# Design review: a nanobody against a Rosoideae S-protein homolog

The starting design was a 120-residue nanobody (VHH), modelled against the strands and neighbouring loops of an S-protein homolog from Rosoideae.

Target sequence: MNTLATFSLFLLLTLYLVGSSTADYKANIFNNLPGNANLTVHCKSAGSDLGTQTITYLHDFTWTINNILKCDMSWGNVKGNFDIFDPKRDASRCAYGNTCFWRVKEDGLYLFIQEHKRLELQFKWPGKIFA

Starting nanobody: QLQLQESGPGLVKPSETLSLTCTVSGGSVLDGDYYWGWIRQPPGKGLEWIGHIYNGVLTEYNPSLENRVTISVDTSKNQFSLKLSSVTAADTAVYYCARTELGGEIGAHRGQGTLVTVSS

Modelled complex:
Amino acid sequence: MNTLATFSLFLLLTLYLVGSSTADYKANIFNNLPGNANLTVHCKSAGSDLGTQTITYLHDFTWTINNILKCDMSWGNVKGNFDIFDPKRDASRCAYGNTCFWRVKEDGLYLFIQEHKRLELQFKWPGKIFA
Amino acid sequence: QLQLQESGPGLVKPSETLSLTCTVSGGSVLDGDYYWGWIRQPPGKGLEWIGHIYNGVLTEYNPSLENRVTISVDTSKNQFSLKLSSVTAADTAVYYCARTELGGEIGAHRGQGTLVTVSS
Repeated sequence: MNTLATFSLFLLLTLYLVGSSTADYKANIFNNLPGNANLTVHCKSAGSDLGTQTITYLHDFTWTINNILKCDMSWGNVKGNFDIFDPKRDASRCAYGNTCFWRVKEDGLYLFIQEHKRLELQFKWPGKIFA
Repeated sequence: QLQLQESGPGLVKPSETLSLTCTVSGGSVLDGDYYWGWIRQPPGKGLEWIGHIYNGVLTEYNPSLENRVTISVDTSKNQFSLKLSSVTAADTAVYYCARTELGGEIGAHRGQGTLVTVSS
């Protein structure tokens, strides 16, 4: 019996499965708020605190992630907590370079859906009445 | 080496549409690492971001201009364009096309700029 060939096949299969299951994603958040407003974003991934970013008017920021990303966001008197990346929800709809493009607007958070080639509203700000 | 070249009319009448084209060499307008955008500088003022396009399909515009702006790509010519409708004298500026890395500084790579004057 060829123990080395068996070991090599197992190693190749293991590397293949690990490569397939460990893809990195990017979450890109663009500040499209009115009135030159700054966006404060504090994110955690799988319980690890990724710190706080201030994304200035019409700028963006990108996290590299491979797990659930939860972010607290605020601007002016508006606040919310959102699941910015969920592998089960987002892996099949964030396609360009494995990047989820989020656009933060006055009425809520939009995600670019590659299949539809457009931004689609995903979350409204809690407690804010859109006029 | 990346080169960005603006082209289009230098004089536009009020109420008409300003139309500019940026020709890209040394890179692709569909490169997934970059936004392709327009910025402008009115006389005596700072730079103002107009908008950009990503991968030929994702557009974002400055909210102060968004109802008058269209940015699009012509992949066969490796060009992207700006249309700004209903112009007034306030739209007189030097216009630059630019390439911006995702998460990067807006306008880090830009053309030489072209003056567009809005006048009767």

Residues are numbered sequentially along each chain, not by an antibody scheme. All structures and effects on binding described here were computed by structure prediction, and none was measured at the bench.

The nanobody used all three CDR loops and part of its framework. In CDR1, Y35 hydrogen-bonded to target N28, D60 and R103. In CDR2, Y54, N55, V57 and L58 covered a largely hydrophobic patch made of target Y96, F101, F112 and L119. Binder H52 and E60 lay against target F30, and E60 also formed a salt bridge with target R103.

Framework residues W49, N62 and P63 gathered around target L58. In CDR3, L102 rested on target F101, the backbone of G103 hydrogen-bonded to target D60, and I106 met target H59. Each design was made from the best one so far, called the incumbent, and compared with it. Mutations always refer to the binder.

## 1. Y35L and Y61L

With Y35L in CDR1 and Y61L in CDR2, the nanobody was predicted to bind far more weakly. Binder Y35 had hydrogen-bonded to target N28, D60 and R103, whereas binder Y61 had only grazed target N32. The mutant could not be placed reliably on the target. Leucine has neither the reach nor the hydroxyl of tyrosine, which makes position 35 the likelier cause, although the two mutations were not separated. The starting design remained the incumbent.

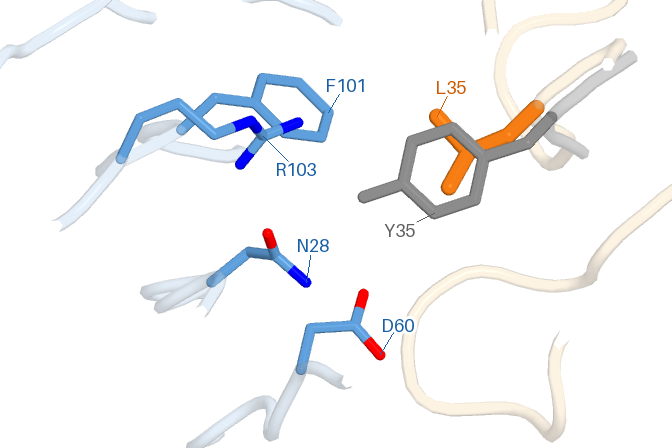
Y35L is shown beside target N28, D60, F101 and R103, with the old side chain in gray, the new one in orange and target residues in blue. The close-ups each come from a single predicted structure, whose polar contacts are dashed; the text follows the consensus of the predictions, so the two can differ.

## 2. L102K and G103Y

The CDR3 pair L102K and G103Y was expected to hurt badly and was dropped. Binder L102 had leaned on target F101, and G103 had brought its backbone close enough to bond with target D60. No dependable complex emerged for the mutant. A charge beside an aromatic ring and a bulky group at a close backbone contact were both plausible liabilities.

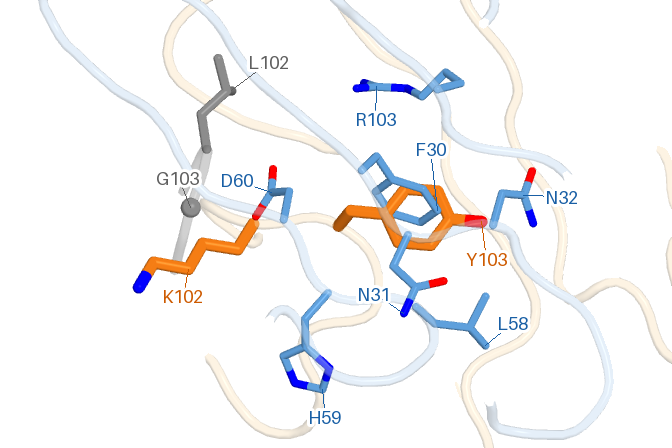
L102K and G103Y are overlaid on the incumbent's pose, near target residues including F30, H59, D60 and R103.

## 3. G104N

G104N, alone in CDR3, was predicted to be severely damaging. The glycine had made only glancing contact with target D60, yet replacing it left the binding mode uncertain. So small a contact does not explain the loss. Glycine can adopt backbone angles that are costly for most residues, and the loop may have needed that freedom. G104 stayed.

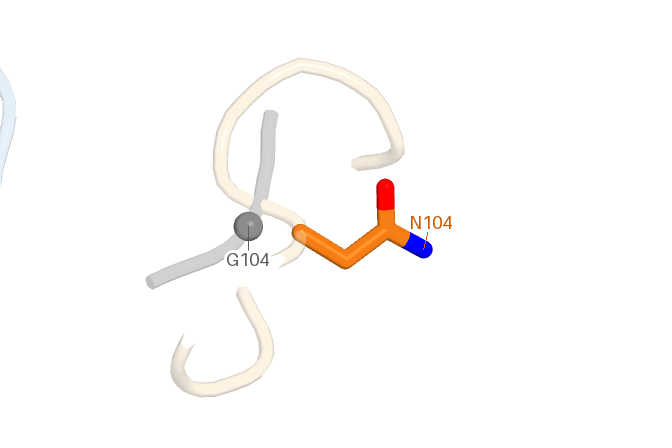
G104N is superimposed on the incumbent's pose, with no target residue near enough to draw.

## 4. G103K

The design carrying only G103K was predicted to bind much more weakly. The incumbent's backbone hydrogen bond to target D60 had no counterpart to inspect, because the mutant found no convincing position. Lysine might seem a natural partner for that aspartate, but the existing contact ran through the main chain. A long side chain probably obstructed that approach or reshaped the loop, and the glycine was retained.

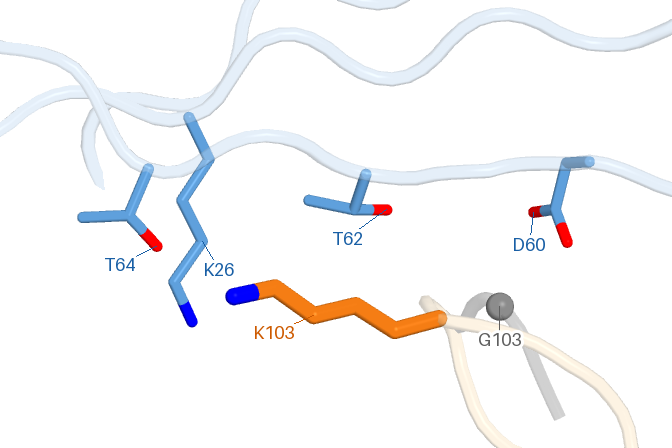
G103K is laid onto the incumbent's pose beside target K26, D60, T62 and T64.

## 5. V57E

V57E in CDR2 was predicted to be advantageous, and this design became the incumbent. Valine had made a nonpolar contact with target F112. Glutamate instead formed a hydrogen bond with target Y96 and a salt bridge with target K117. Elsewhere, the backbone of binder Y61 gained a hydrogen bond to target N32, and binder I106 reached target L58. The hydrophobic patch thus had polar partners at its edge, and engaging them plausibly outweighed the lost valine contact.

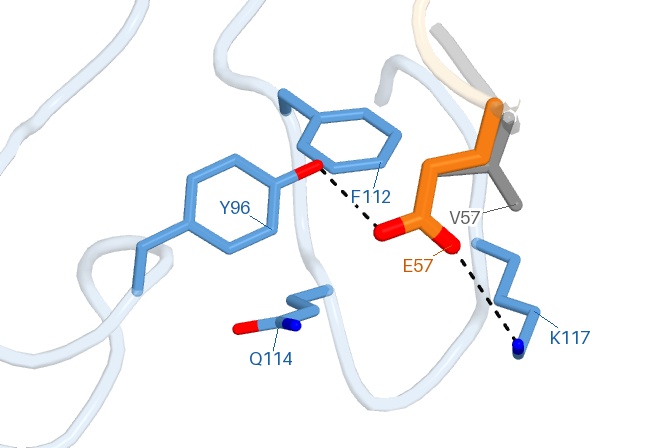
V57E is shown with target Y96, F112, Q114 and K117.

## 6. Y54F

Y54F in CDR2 was expected to hurt and was not carried forward. Phenylalanine sat against target Y96 and F101 just as tyrosine had, so the contacts do not account for the decline. The missing hydroxyl may have mattered for solvation or loop shape, but no hydrogen bond from it to the target had been seen.

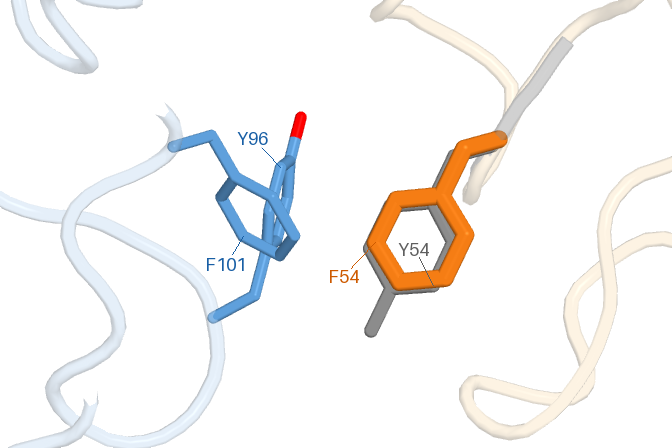
Y54F is shown next to target Y96 and F101.

## 7. N55V and E57W

Combining N55V and E57W in CDR2 was predicted to be highly damaging. Binder N55 had rested against target Y96, while E57 had bonded to target Y96 and K117. The mutant had no trustworthy placement. Tryptophan cannot preserve the salt bridge, and a β-branched valine may fit poorly where a loop uses asparagine. Either mutation could have been responsible, and both were discarded.

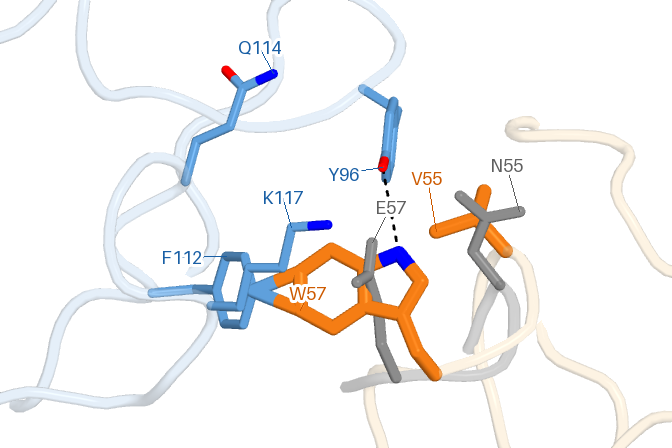
N55V and E57W appear with target Y96, F112, Q114 and K117.

## 8. E57Y and G103K

E57Y together with G103K gave a design predicted to bind far more weakly, leaving the incumbent in place. The mutations removed the carboxylate that engaged target Y96 and K117 and the glycine that approached target D60, and the resulting complex was poorly defined. Since G103K had been very harmful alone in design 4, this result said little about tyrosine at position 57.

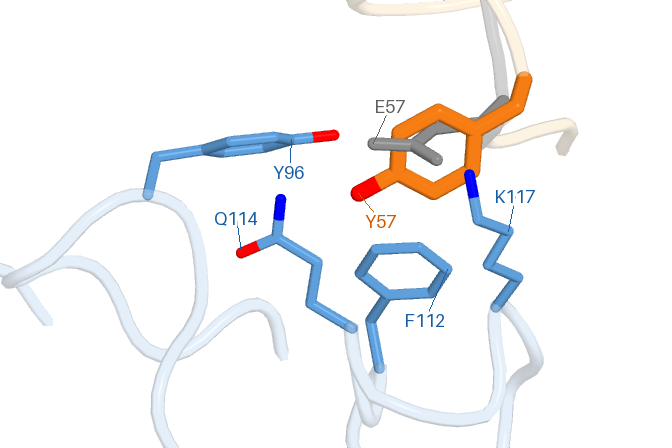
E57Y is overlaid on the incumbent's pose among target Y96, F112, Q114 and K117.

## 9. L58F and E105R

With L58F in CDR2 and E105R in CDR3, the nanobody was predicted to bind far more tightly. Both mutations joined E57 in the new incumbent. Binder F58 kept the leucine's contacts with target F101, F112 and L119 and added one with target R103. Binder E105 had hydrogen-bonded to target H59, whereas R105 had no persistent partner on the target.

The interface also adjusted elsewhere. Binder D33 gained a salt bridge with target K26, and binder P63 settled against target L58. Binder H52 and E60 lost contact with target F30, and binder Y61 lost its backbone bond to target N32. Fuller coverage of the aromatic patch by phenylalanine is an attractive explanation, but the charge reversal at position 105 could have acted indirectly, and neither mutation was tested alone.

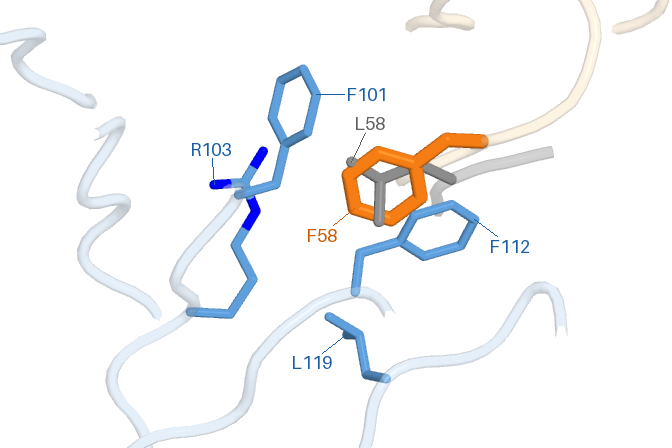
L58F is shown among target F101, R103, F112 and L119.

## 10. G32L

G32L in CDR1 was expected to hurt greatly, and the incumbent was kept. Neither glycine nor leucine held a lasting contact with the target. However, the nanobody shifted, so that binder E57 no longer lay against target Y96 and binder F58 parted from target L119. The harm therefore appeared indirect, perhaps passed from an altered CDR1 to the seating of CDR2.

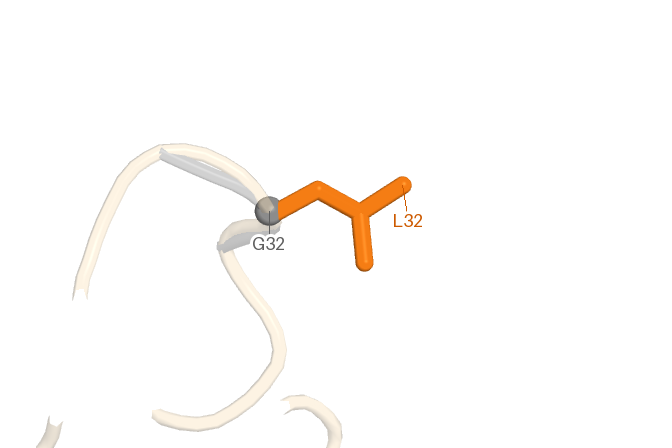
G32L is shown with the old binder laid onto the new pose and no target residue within drawing distance.

## 11. G32L and E57V

Pairing G32L with E57V was expected to help, and this design took over as incumbent. Binder L32 now lay against target G97. Position 57 gave up its hydrogen bond and packing with target Y96 and its salt bridge with target K117, although valine still touched that lysine. The backbone of binder L102 gained a hydrogen bond to target T62.

Only residue 57 distinguished this design from design 10, so valine was clearly preferred once L32 was present. Yet glutamate had been preferred in design 5, before positions 32, 58 and 105 changed. One reading is that glutamate's polar bonds required a particular seating, while the smaller valine allowed one in which L32 could reach the target. E57V was not tried alone in this background, so the leucine's own contribution remained unknown.

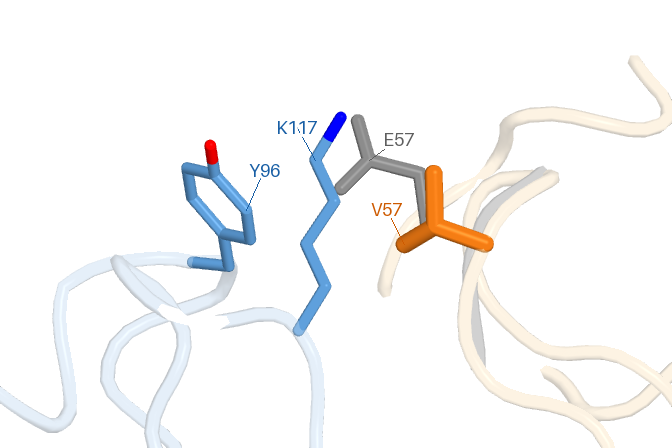
E57V is shown beside target Y96 and K117.

## 12. L32K and Y54L

L32K in CDR1 and Y54L in CDR2 were together predicted to be very damaging, and neither was kept. Locally, little seemed amiss: K32 touched target Y96 as well as G97, L54 preserved the tyrosine's contact with target F101, and binder N55 gained packing and a hydrogen bond with target Y96.

The losses lay farther away. Binder Y35 came off target F101, binder G103 lost a backbone bond that the incumbent made to target T62, and binder I106 left target H59. Gains around the target's Y96 loop apparently did not compensate for a poorer fit along its strands.

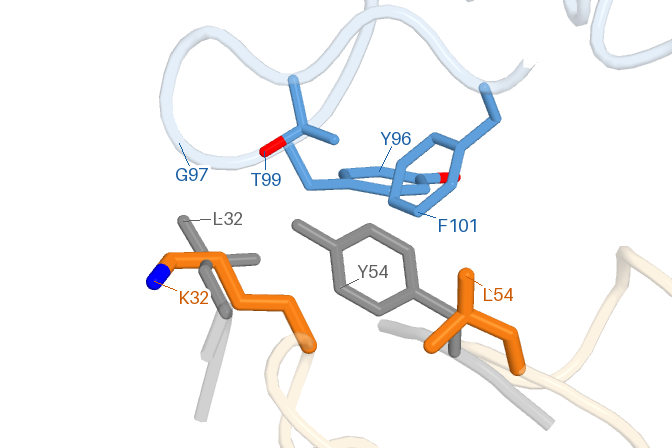
L32K and Y54L appear with target Y96, G97, T99 and F101.

## 13. Y54F

Tried again on the current incumbent, Y54F gave a design predicted to bind much more weakly. The tyrosine had rested on target F101, and with phenylalanine the nanobody could no longer be positioned with any certainty. The direction matched design 6, and the penalty was larger. Ring contact alone explained neither result, but the repetition suggested a real role for the hydroxyl in the model. Y54 was retained.

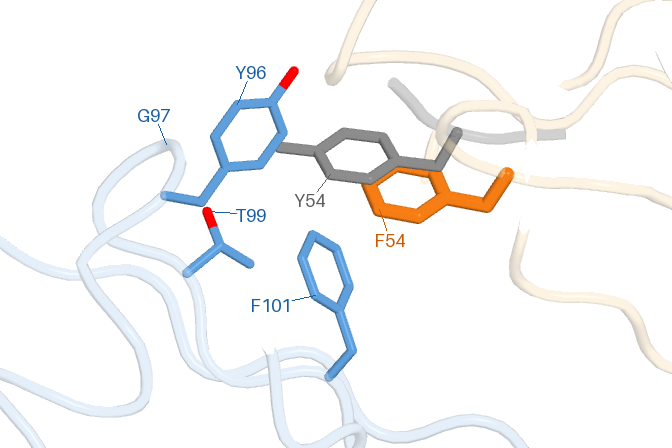
Y54F is shown near target Y96, G97, T99 and F101.

## 14. Y35E and G103N

Y35E in CDR1 with G103N in CDR3 was expected to hurt severely and was set aside. In the incumbent, Y35 bonded to target N28, D60 and R103 while lying against target D60 and F101. The G103 backbone bonded to target D60 and T62. The mutant yielded no credible arrangement. Glutamate could in principle pair with target R103, but it would also bring negative charge near target D60 and remove the ring. Losing the glycine might have been enough by itself.

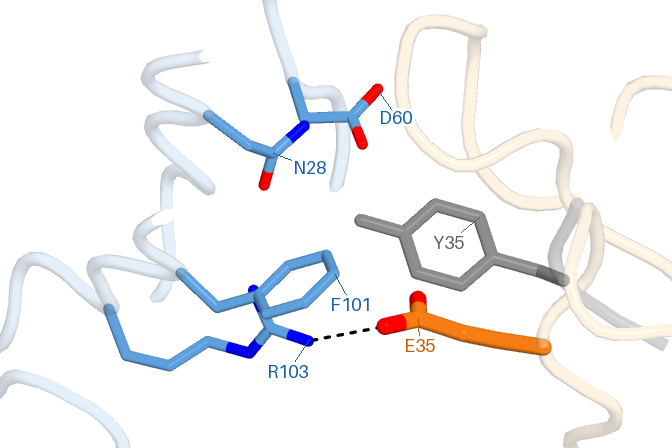
Y35E is shown with target N28, D60, F101 and R103.

## 15. F58S and G103K

The combination of F58S and G103K was predicted to be strongly damaging, so the incumbent stood. Binder F58 had nestled among target F101, R103, F112 and L119, and G103 had bonded to target D60 and T62. How the mutant would sit was unresolved. Small, polar serine would probably leave the hydrophobic patch underfilled, but its effect could not be separated from that of G103K.

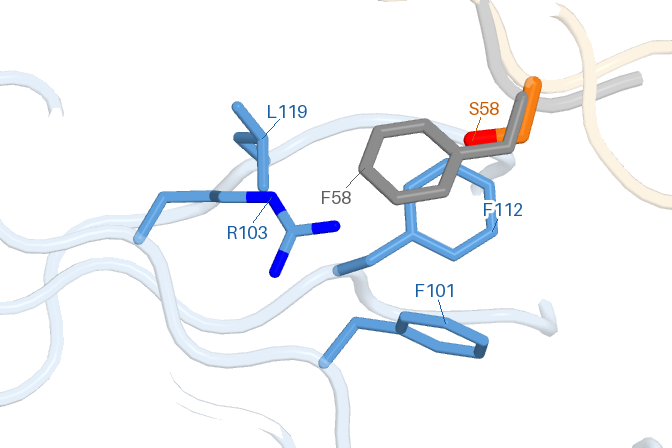
F58S is superimposed on the incumbent's pose beside target F101, R103, F112 and L119.

## 16. Y54M and F58Y

With Y54M and F58Y in CDR2, the design was predicted to bind far more weakly and was not adopted. Both original rings had touched target F101, with F58 also meeting target R103, F112 and L119. The modelled complex was too uncertain to reveal new contacts. Methionine replaced a tyrosine already shown to be sensitive, while Y58 may have pushed a hydroxyl into mostly nonpolar surroundings. Their separate costs were unknown.

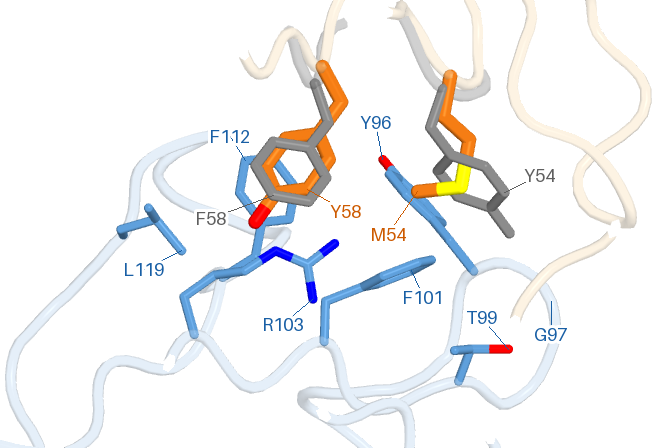
Y54M and F58Y are laid onto the incumbent's pose, near target residues including Y96, F101, R103, F112 and L119.

## The resulting nanobody

Design 11 was the best overall. It was predicted to bind far more tightly than the start, and its interface was modelled with confidence. It carried G32L, L58F and E105R, with position 57 back at its original valine.

Final sequence: QLQLQESGPGLVKPSETLSLTCTVSGGSVLDLDYYWGWIRQPPGKGLEWIGHIYNGVFTEYNPSLENRVTISVDTSKNQFSLKLSSVTAADTAVYYCARTELGGRIGAHRGQGTLVTVSS

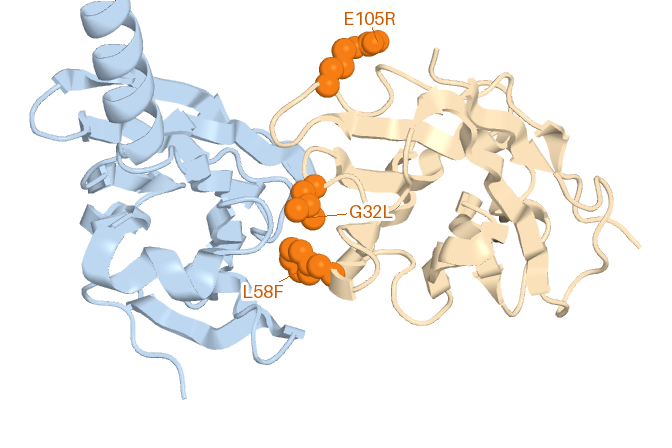
The whole final complex is shown with the target in pale blue, the binder in pale orange and the side chains changed by G32L, L58F and E105R as orange spheres.

## What this target wants from a binder

The predictions favored aromatic and nonpolar cover around target F101, supplied by binder Y35, Y54, F58 and L102. Phenylalanine at binder position 58 also spanned target R103, F112 and L119, although its gain was shared with E105R. At binder position 54, tyrosine itself was preferred, and even phenylalanine fell short.

They also favored a polar network beside that patch: binder Y35 bonding to target N28, D60 and R103, binder E60 pairing with target R103, and binder D33 pairing with target K26. Y35 looked worth preserving, though it was only ever replaced alongside another residue. CDR3 met target D60 and T62 through its backbone, and the predictions favored glycine at binder positions 103 and 104. The framework contacts around target L58 were present in the final design but were never tested by mutation.

Binder positions 32 and 57 were best treated as a pair, with glutamate at 57 favored in the starting background and valine favored alongside L32. The changes to avoid, on these predictions, were side chains on those two CDR3 glycines, replacement of Y35 or Y54, and L32 in the presence of E57.